The binder covered a surface of a RidA family protein from a Spirochaetales bacterium where a loop bearing exposed tyrosines ran alongside helices rich in charged side chains. All structures and effects on binding described here were computed, so they are plausible estimates and not measurements.

Target sequence: MHTLIPNKEAVRAGDLIFFGGVLNWDEDGTLKYPYNVEQQTEGILRRIEGYLKTEALGLEHLVYVTVYLTDIRHYDAMNKAYRRIMKDPLPPRKVVTGPLTVTGALVEMTAVASVHPPQVLSLTGS

Starting minibinder, 91 residues: MSEQMQAIMEVGYKITDALEAKHETKDEKEKERLNKEKNELVDKLIELLKQPAKDEQERKDQKIYVLSVIELYKEYFDKETVEKLLKILAQ

Predicted starting complex, target first:
Amino acid sequence: MHTLIPNKEAVRAGDLIFFGGVLNWDEDGTLKYPYNVEQQTEGILRRIEGYLKTEALGLEHLVYVTVYLTDIRHYDAMNKAYRRIMKDPLPPRKVVTGPLTVTGALVEMTAVASVHPPQVLSLTGS
Amino acid sequence: MSEQMQAIMEVGYKITDALEAKHETKDEKEKERLNKEKNELVDKLIELLKQPAKDEQERKDQKIYVLSVIELYKEYFDKETVEKLLKILAQ
Repeated sequence: MHTLIPNKEAVRAGDLIFFGGVLNWDEDGTLKYPYNVEQQTEGILRRIEGYLKTEALGLEHLVYVTVYLTDIRHYDAMNKAYRRIMKDPLPPRKVVTGPLTVTGALVEMTAVASVHPPQVLSLTGS
Repeated sequence: MSEQMQAIMEVGYKITDALEAKHETKDEKEKERLNKEKNELVDKLIELLKQPAKDEQERKDQKIYVLSVIELYKEYFDKETVEKLLKILAQ
């Protein structure tokens, strides 16, 4: 008997939208573009964008992103794809390396969005 | 993930980097140098693809990977390179 924990990918709680681990799934629940970190990065961001659009928001409303990579050797290719999709000003981001739970997945993301325009803070008080 | 699949991905990164650099430079001598570099990397990728894969599933994943790179970079690849890659993937 398998135990399934069907987590929601995205939930809105008031002014914030939380994205649980997002992989580049296609509509039938299979991983799209196994072993292609650029296509997976782009696809993950487009899926997050799709959720945001249902709330009349866009990627510019992201305020935090965590990127999970299986290996640091994918870092530059991931960033290339990330920068093709994400626009300035970029949200705060953390990148962590470690194993993922789906064969062929090289990248996974979590994120937080706000319905309010982000305001970049500075320690210098500028 | 096998060493073969990792090597394929690493050569793939170098190929796409060379294609982008070739597209962005205005120096015709540099374009020619980068095109030769890209061709050598494509030959290396082909040699990796000729090696037997760990199993049938990994061979399928290799094909999907290479096809997805061609699709993502279709505006950068010349027709001859695409034909060479498609031929090896059909084997």

The binder used its first and third helices. Its Met1, Met5, Met9, Asp61 and Tyr65 gathered around Tyr35 of the target loop, while Ile64 rested against target Pro34 and Ser68 hydrogen-bonded to target Asn36. Binder Tyr13 lay against target Val37, His74 and Ala77. Around it, the binder's Glu10, Asp17 and Glu20 formed salt bridges with a basic stretch of the target made up of Arg73, Lys80 and Arg84.

The first candidate, Met9Ile/Leu72Tyr, was predicted to bind more tightly than the starting design. In the third helix, Leu72 had packed against target Glu38 and Gln39. Tyrosine kept that packing and reached farther, hydrogen-bonding to target Glu42 and Arg84 as a leucine side chain cannot. In the first helix, Ile9 held on to target Tyr35 but gave up the methionine's contact with His74. The new polar contacts were the likelier source of the gain, although neither swap was tested alone. This design became the current lead.

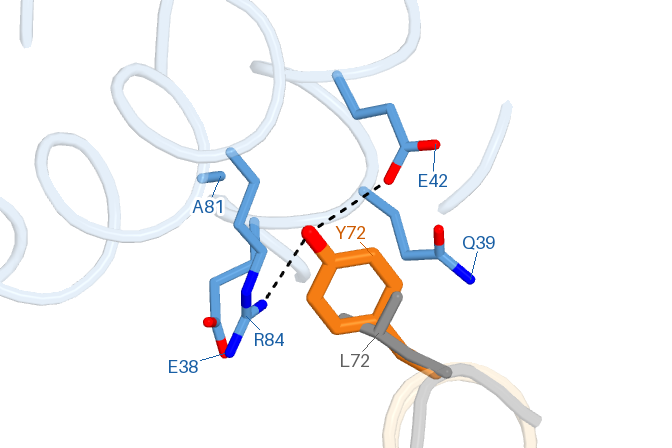
Leu72Tyr, with the old side chain in gray, the new one in orange, and target Glu38, Gln39, Glu42, Ala81 and Arg84 in blue. Here and below, any dashes link polar atoms that lie close in one sampled model; the text follows the consensus of the predictions, so the two can differ.

Ser68Gln/Tyr72Lys, both in the third helix, brought a large predicted loss against that lead. Lys72 formed a salt bridge with target Glu42, but it also put a positive charge near target Arg84, where the neutral tyrosine had suited acid and base alike. Gln68 kept the hydrogen bond to target Asn36 without the serine's packing on it. Elsewhere, binder Glu20 lost its bridge to Arg84 and Ile64 left target Pro34, suggesting a wider disturbance.

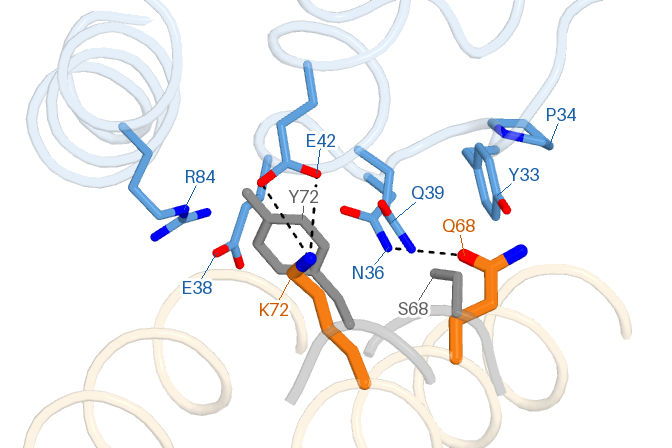
Ser68Gln/Tyr72Lys among target residues including Tyr33, Asn36, Glu42 and Arg84.

With Gln6Tyr/Tyr13Phe in the first helix, computed binding went down sharply. Lacking a hydroxyl, Phe13 could not keep the hydrogen bond to target His74, and its ring left Val37 and His74 for Glu38, Asp76 and Lys80. Tyr6 spread over target Asp71, Arg73 and His74, while binder Glu10 lost its salt bridge to Arg73. Aromatic packing on these mostly charged residues seemed a poor exchange for specific polar interactions.

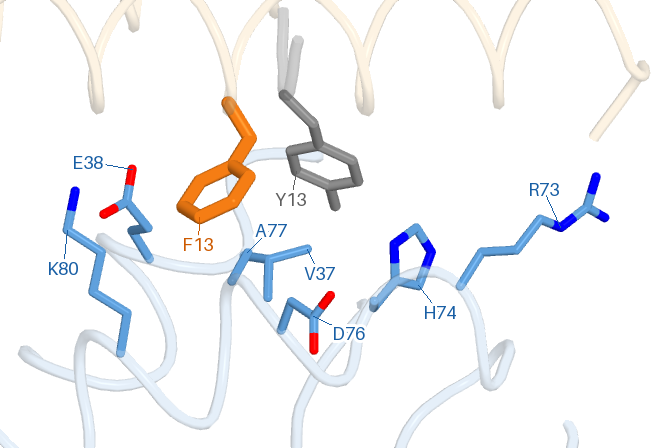
Tyr13Phe beside target Val37, Glu38, His74, Asp76, Ala77 and Lys80.

Ile9Arg/Glu71Asp was predicted to destabilize the complex severely. Binder Ile9 had packed against target Tyr35, whereas Glu71, in the third helix, had only grazed target Tyr33 and Gln39. The candidate could not be placed reliably on the target, so its contacts were unknown. A long, charged arginine may have fitted badly in the largely nonpolar cluster around Tyr35.

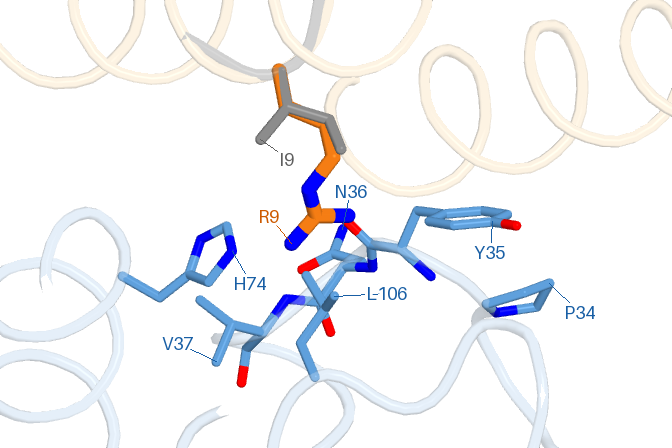
Ile9Arg, superimposed on the lead's pose, near target Pro34, Tyr35, Asn36, Val37 and His74.

The candidate Tyr73Asp/Val82Thr was predicted to be harmless but no improvement, and the lead was kept. Binder Tyr73, in the third helix, had packed against and hydrogen-bonded to target Glu38, while the shorter aspartate made no lasting contact. Position 82, in the fourth helix, had no stable contact with either side chain. The tyrosine thus appeared dispensable here, though a new salt bridge from binder Glu3 to target Arg73 may have offset its loss.

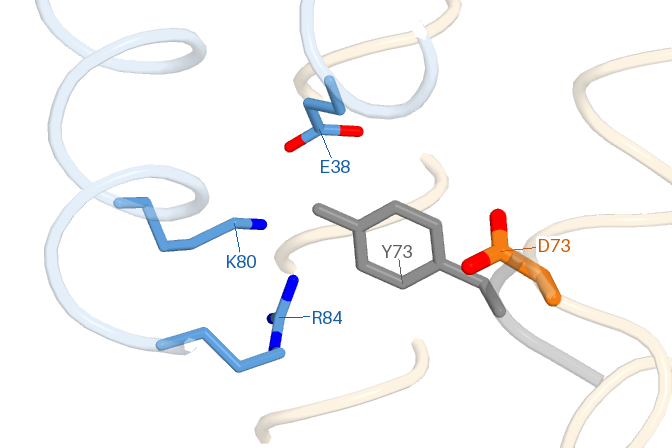
Tyr73Asp with target Glu38, Lys80 and Arg84.

Tyr13Trp/Asp17Trp was predicted to bind far more weakly. In the first helix, Trp13 touched target Arg73 and Ala77 but lost the tyrosine's hold on Val37 and His74, including the hydrogen bond. Trp17 replaced a salt bridge to target Lys80 with packing on Asp76, Ala77 and Lys80 and a hydrogen bond to Glu38. The larger rings found surface to cover, but apparently did not make up for the fit of Tyr13.

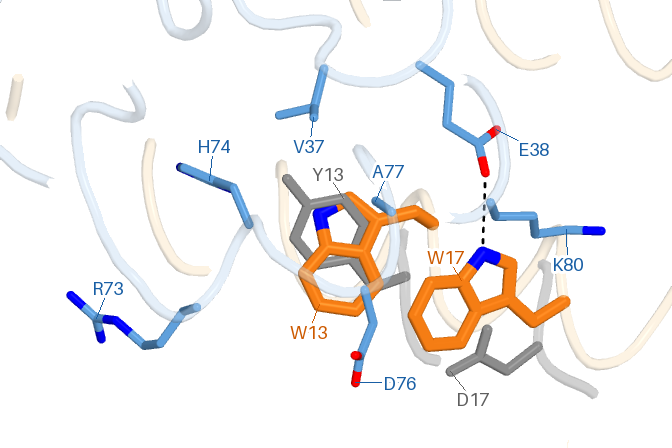
Tyr13Trp/Asp17Trp facing target Val37, Glu38, Arg73, His74, Asp76, Ala77 and Lys80.

A large predicted loss followed Met5Gln/Glu20Arg. Glu20, in the first helix, had paired with target Lys80 and Arg84, and arginine removed that attraction while setting its own positive charge beside Lys80. Gln5 still lay against target Tyr35, though with a more polar side chain than methionine. Charge reversal offered the clearer explanation, but the swap at position 5 may have contributed.

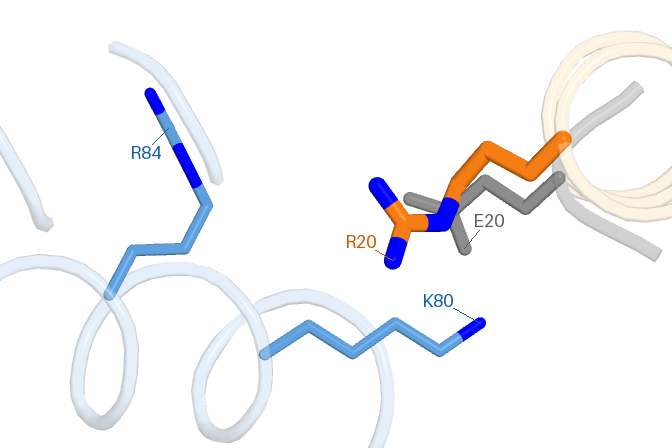
Glu20Arg opposite target Lys80 and Arg84.

Asp61Glu/Tyr65Leu, in the third helix, was predicted to be very harmful. In the lead, both binder residues had rested against target Tyr35, and Tyr65 had also covered Asn36. No dependable arrangement of the new complex emerged. Losing a flat aromatic ring, or lengthening the acid one turn away, may have spoiled the fit around the target loop.

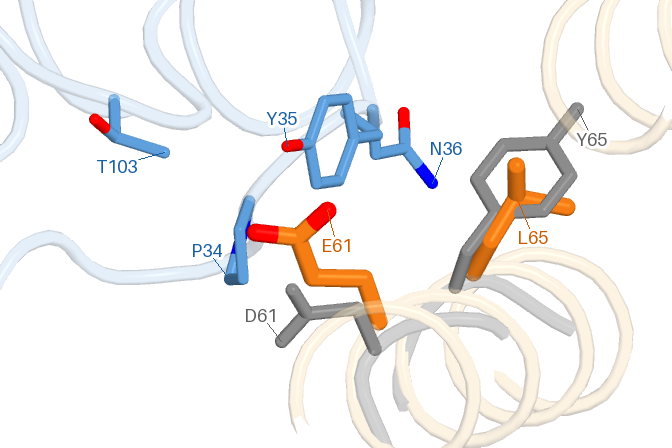
Asp61Glu/Tyr65Leu, overlaid on the lead's pose, with target Pro34, Tyr35, Asn36 and Thr103.

Computed binding fell steeply for Tyr65His/Glu71Arg. The binder's position on the target was again uncertain, leaving only the old contacts to reason from. Histidine offered target Tyr35 and Asn36 a smaller, more polar ring, and arginine reversed a charge at the rim near target Tyr33 and Gln39. This result and the preceding one were consistent with a need for Tyr65, although each involved another swap.

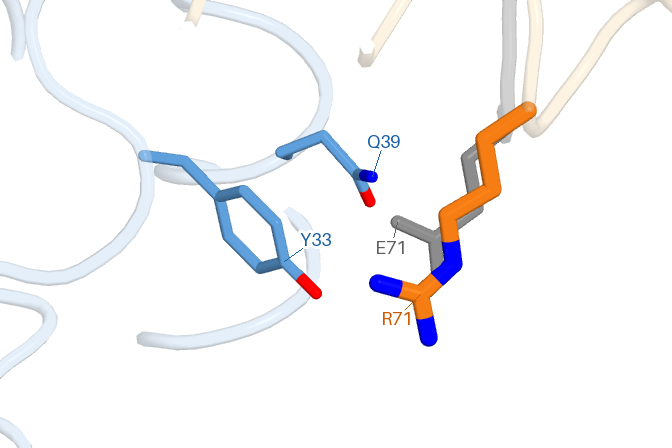
Glu71Arg, placed in the lead's pose, beside target Tyr33 and Gln39.

Gln6Arg/Ser68Trp was predicted to destabilize the complex greatly. Binder Ser68 had sat close against target Tyr33 and Asn36, where tryptophan would probably be crowded. Binder Gln6 had touched target Arg73, so an arginine there risked repulsion. Neither explanation could be checked, because the modelled complex was too uncertain to show contacts.

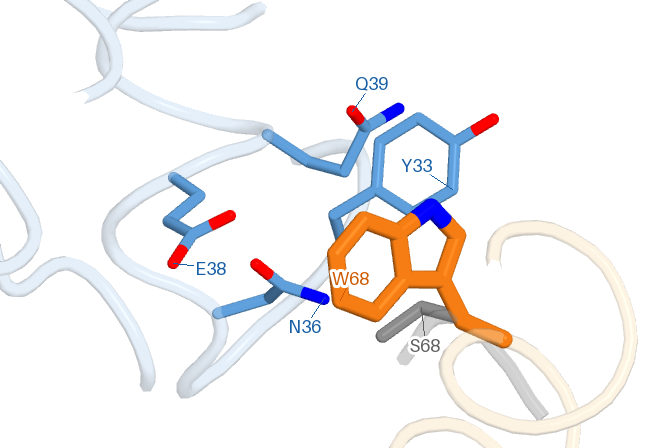
Ser68Trp with target Tyr33, Asn36, Glu38 and Gln39.

Glu10Leu/Asp17Ser was predicted to bind more weakly than the current lead. Leu10 still touched target Arg73 but could not form the glutamate's salt bridge, and Ser17 hardly reached target Lys80, the aspartate's former partner. Removing both acids from the first helix probably lessened its attraction to the target's basic stretch.

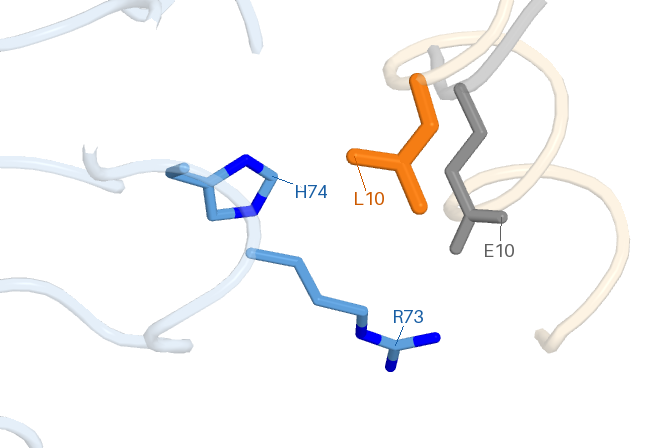
Glu10Leu next to target Arg73 and His74.

Gln6Glu/Asp17Asn was predicted to be helpful. Glu6 turned simple packing against target Arg73 into a salt bridge, joining binder Glu10 at that residue. Asn17 gave up the bridge to target Lys80, which remained paired with binder Glu20, and binder Ser68 recovered a backbone hydrogen bond to target Gln39 seen in the starting design. An acid at position 17 therefore seemed optional, hinting that the previous loss owed more to Glu10Leu. This candidate became the current lead, carrying Ile9 and Tyr72 with it.

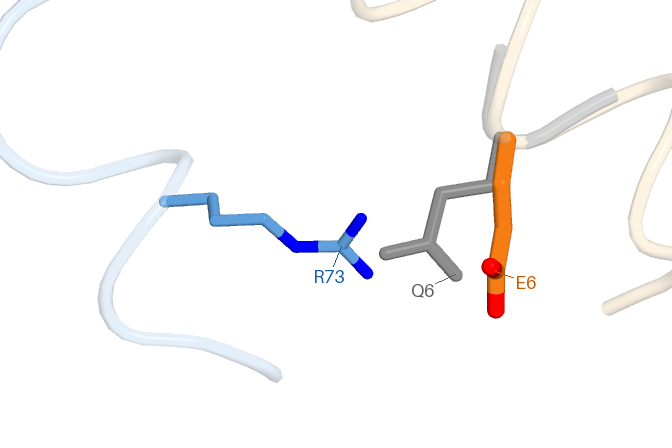
Gln6Glu beside target Arg73.

Against the new lead, Thr16Ile/Tyr73Lys gave a large predicted loss. Binder Tyr73 had hydrogen-bonded to target Glu38 and Lys80, whereas lysine lost those bonds and brought a positive charge near target Arg84. In the first helix, Ile16 brushed target Glu38 and Lys80, where threonine had made no lasting contact. Binder Glu6 and Glu10 also lost their bridges to target Arg73, although Glu3 gained one. Since aspartate had been tolerated at binder position 73, the added charge and these wider changes may have mattered more than the missing ring.

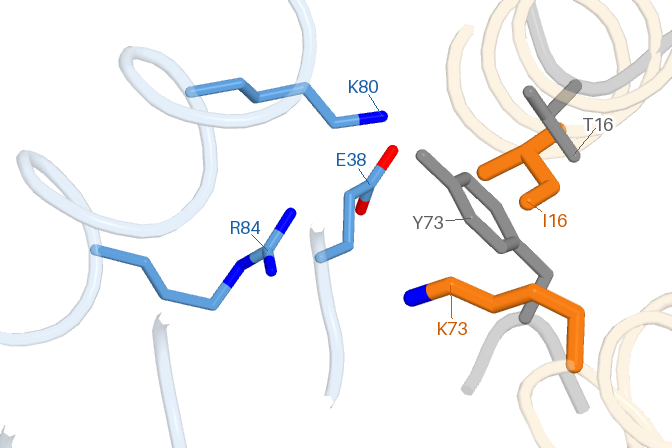
Thr16Ile/Tyr73Lys with target Glu38, Lys80 and Arg84.

Tyr13Glu/Thr16Ile sent computed binding far down. Glu13 kept a hydrogen bond to target His74 and contact with Ala77, but no longer packed against Val37 or His74, and Ile16 again only skimmed the target. The binder shifted, separating its Glu6 from target Arg73, its Ile64 from Pro34 and its Ser68 from Tyr33. A hydrogen bond without the ring seemed insufficient at position 13, though Thr16Ile, present in this loss and the one before, could have shared the blame.

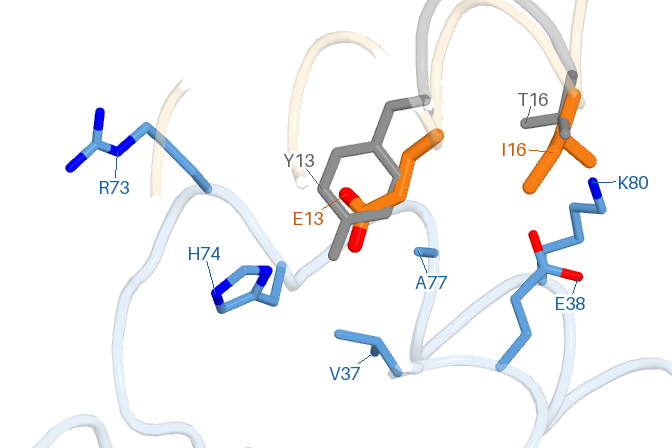
Tyr13Glu/Thr16Ile among target Val37, Glu38, Arg73, His74, Ala77 and Lys80.

The neighboring swaps Tyr72Pro/Tyr73Lys were predicted to be harmful. Pro72 retained only a faint contact with target Gln39, giving up the hydrogen bonds to Glu42 and Arg84, and Lys73 found no steady partner. Proline lacks a backbone amide hydrogen and may also have distorted the third helix, in keeping with the loss of the backbone hydrogen bond between binder Ser68 and target Gln39.

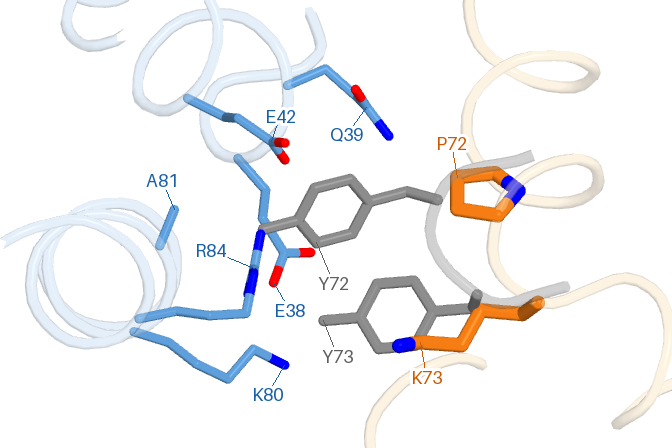
Tyr72Pro/Tyr73Lys facing target Glu38, Gln39, Glu42, Lys80, Ala81 and Arg84.

Met5Glu/Glu71Met was predicted to bind much more weakly. In the current lead, Met5 had packed against target Tyr35 and Glu71 had hydrogen-bonded to target Tyr33. The candidate yielded no trustworthy bound structure. Putting a charge in the cluster around Tyr35 and removing the polar partner of Tyr33 could each have loosened the hold on the loop.

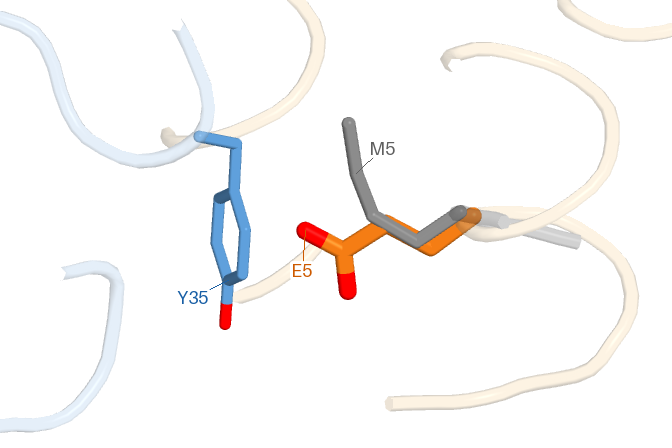
Met5Glu, superimposed on the lead's pose, next to target Tyr35.

The best design overall was Gln6Glu/Met9Ile/Asp17Asn/Leu72Tyr. It was predicted to bind far more tightly than the starting minibinder, and its interface was modelled with confidence.

Final sequence: MSEQMEAIIEVGYKITNALEAKHETKDEKEKERLNKEKNELVDKLIELLKQPAKDEQERKDQKIYVLSVIEYYKEYFDKETVEKLLKILAQ

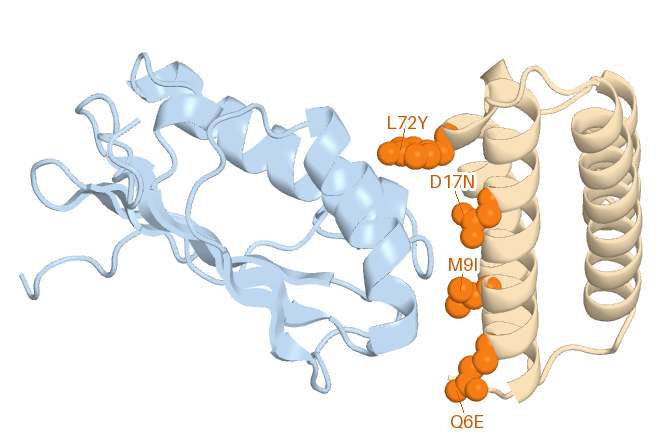
The whole final complex, with the target in pale blue, the binder in pale orange and the side chains changed from the start as orange spheres.

The predictions favored a binder that enclosed target Tyr35 with mostly nonpolar and aromatic side chains, notably Met5, Ile9 and Tyr65, and kept a small hydrogen-bonding residue, Ser68, against target Asn36. They favored tyrosine where packing and hydrogen bonding were needed together: at binder position 13, facing target Val37, His74 and Ala77, and at position 72, between target Glu42 and Arg84. Acids suited binder positions 6 and 10, opposite target Arg73, and position 20, opposite Lys80 and Arg84, while the acid at 17 and the ring at binder position 73 appeared less necessary. Because the swaps came in pairs, these preferences remained inferences. On the whole, the predictions argued against positive charge facing the target's basic stretch, new charges beside its Tyr35, bulk at binder position 68, proline in the third helix, and any replacement for Tyr13 that kept only its ring or only its hydrogen bond.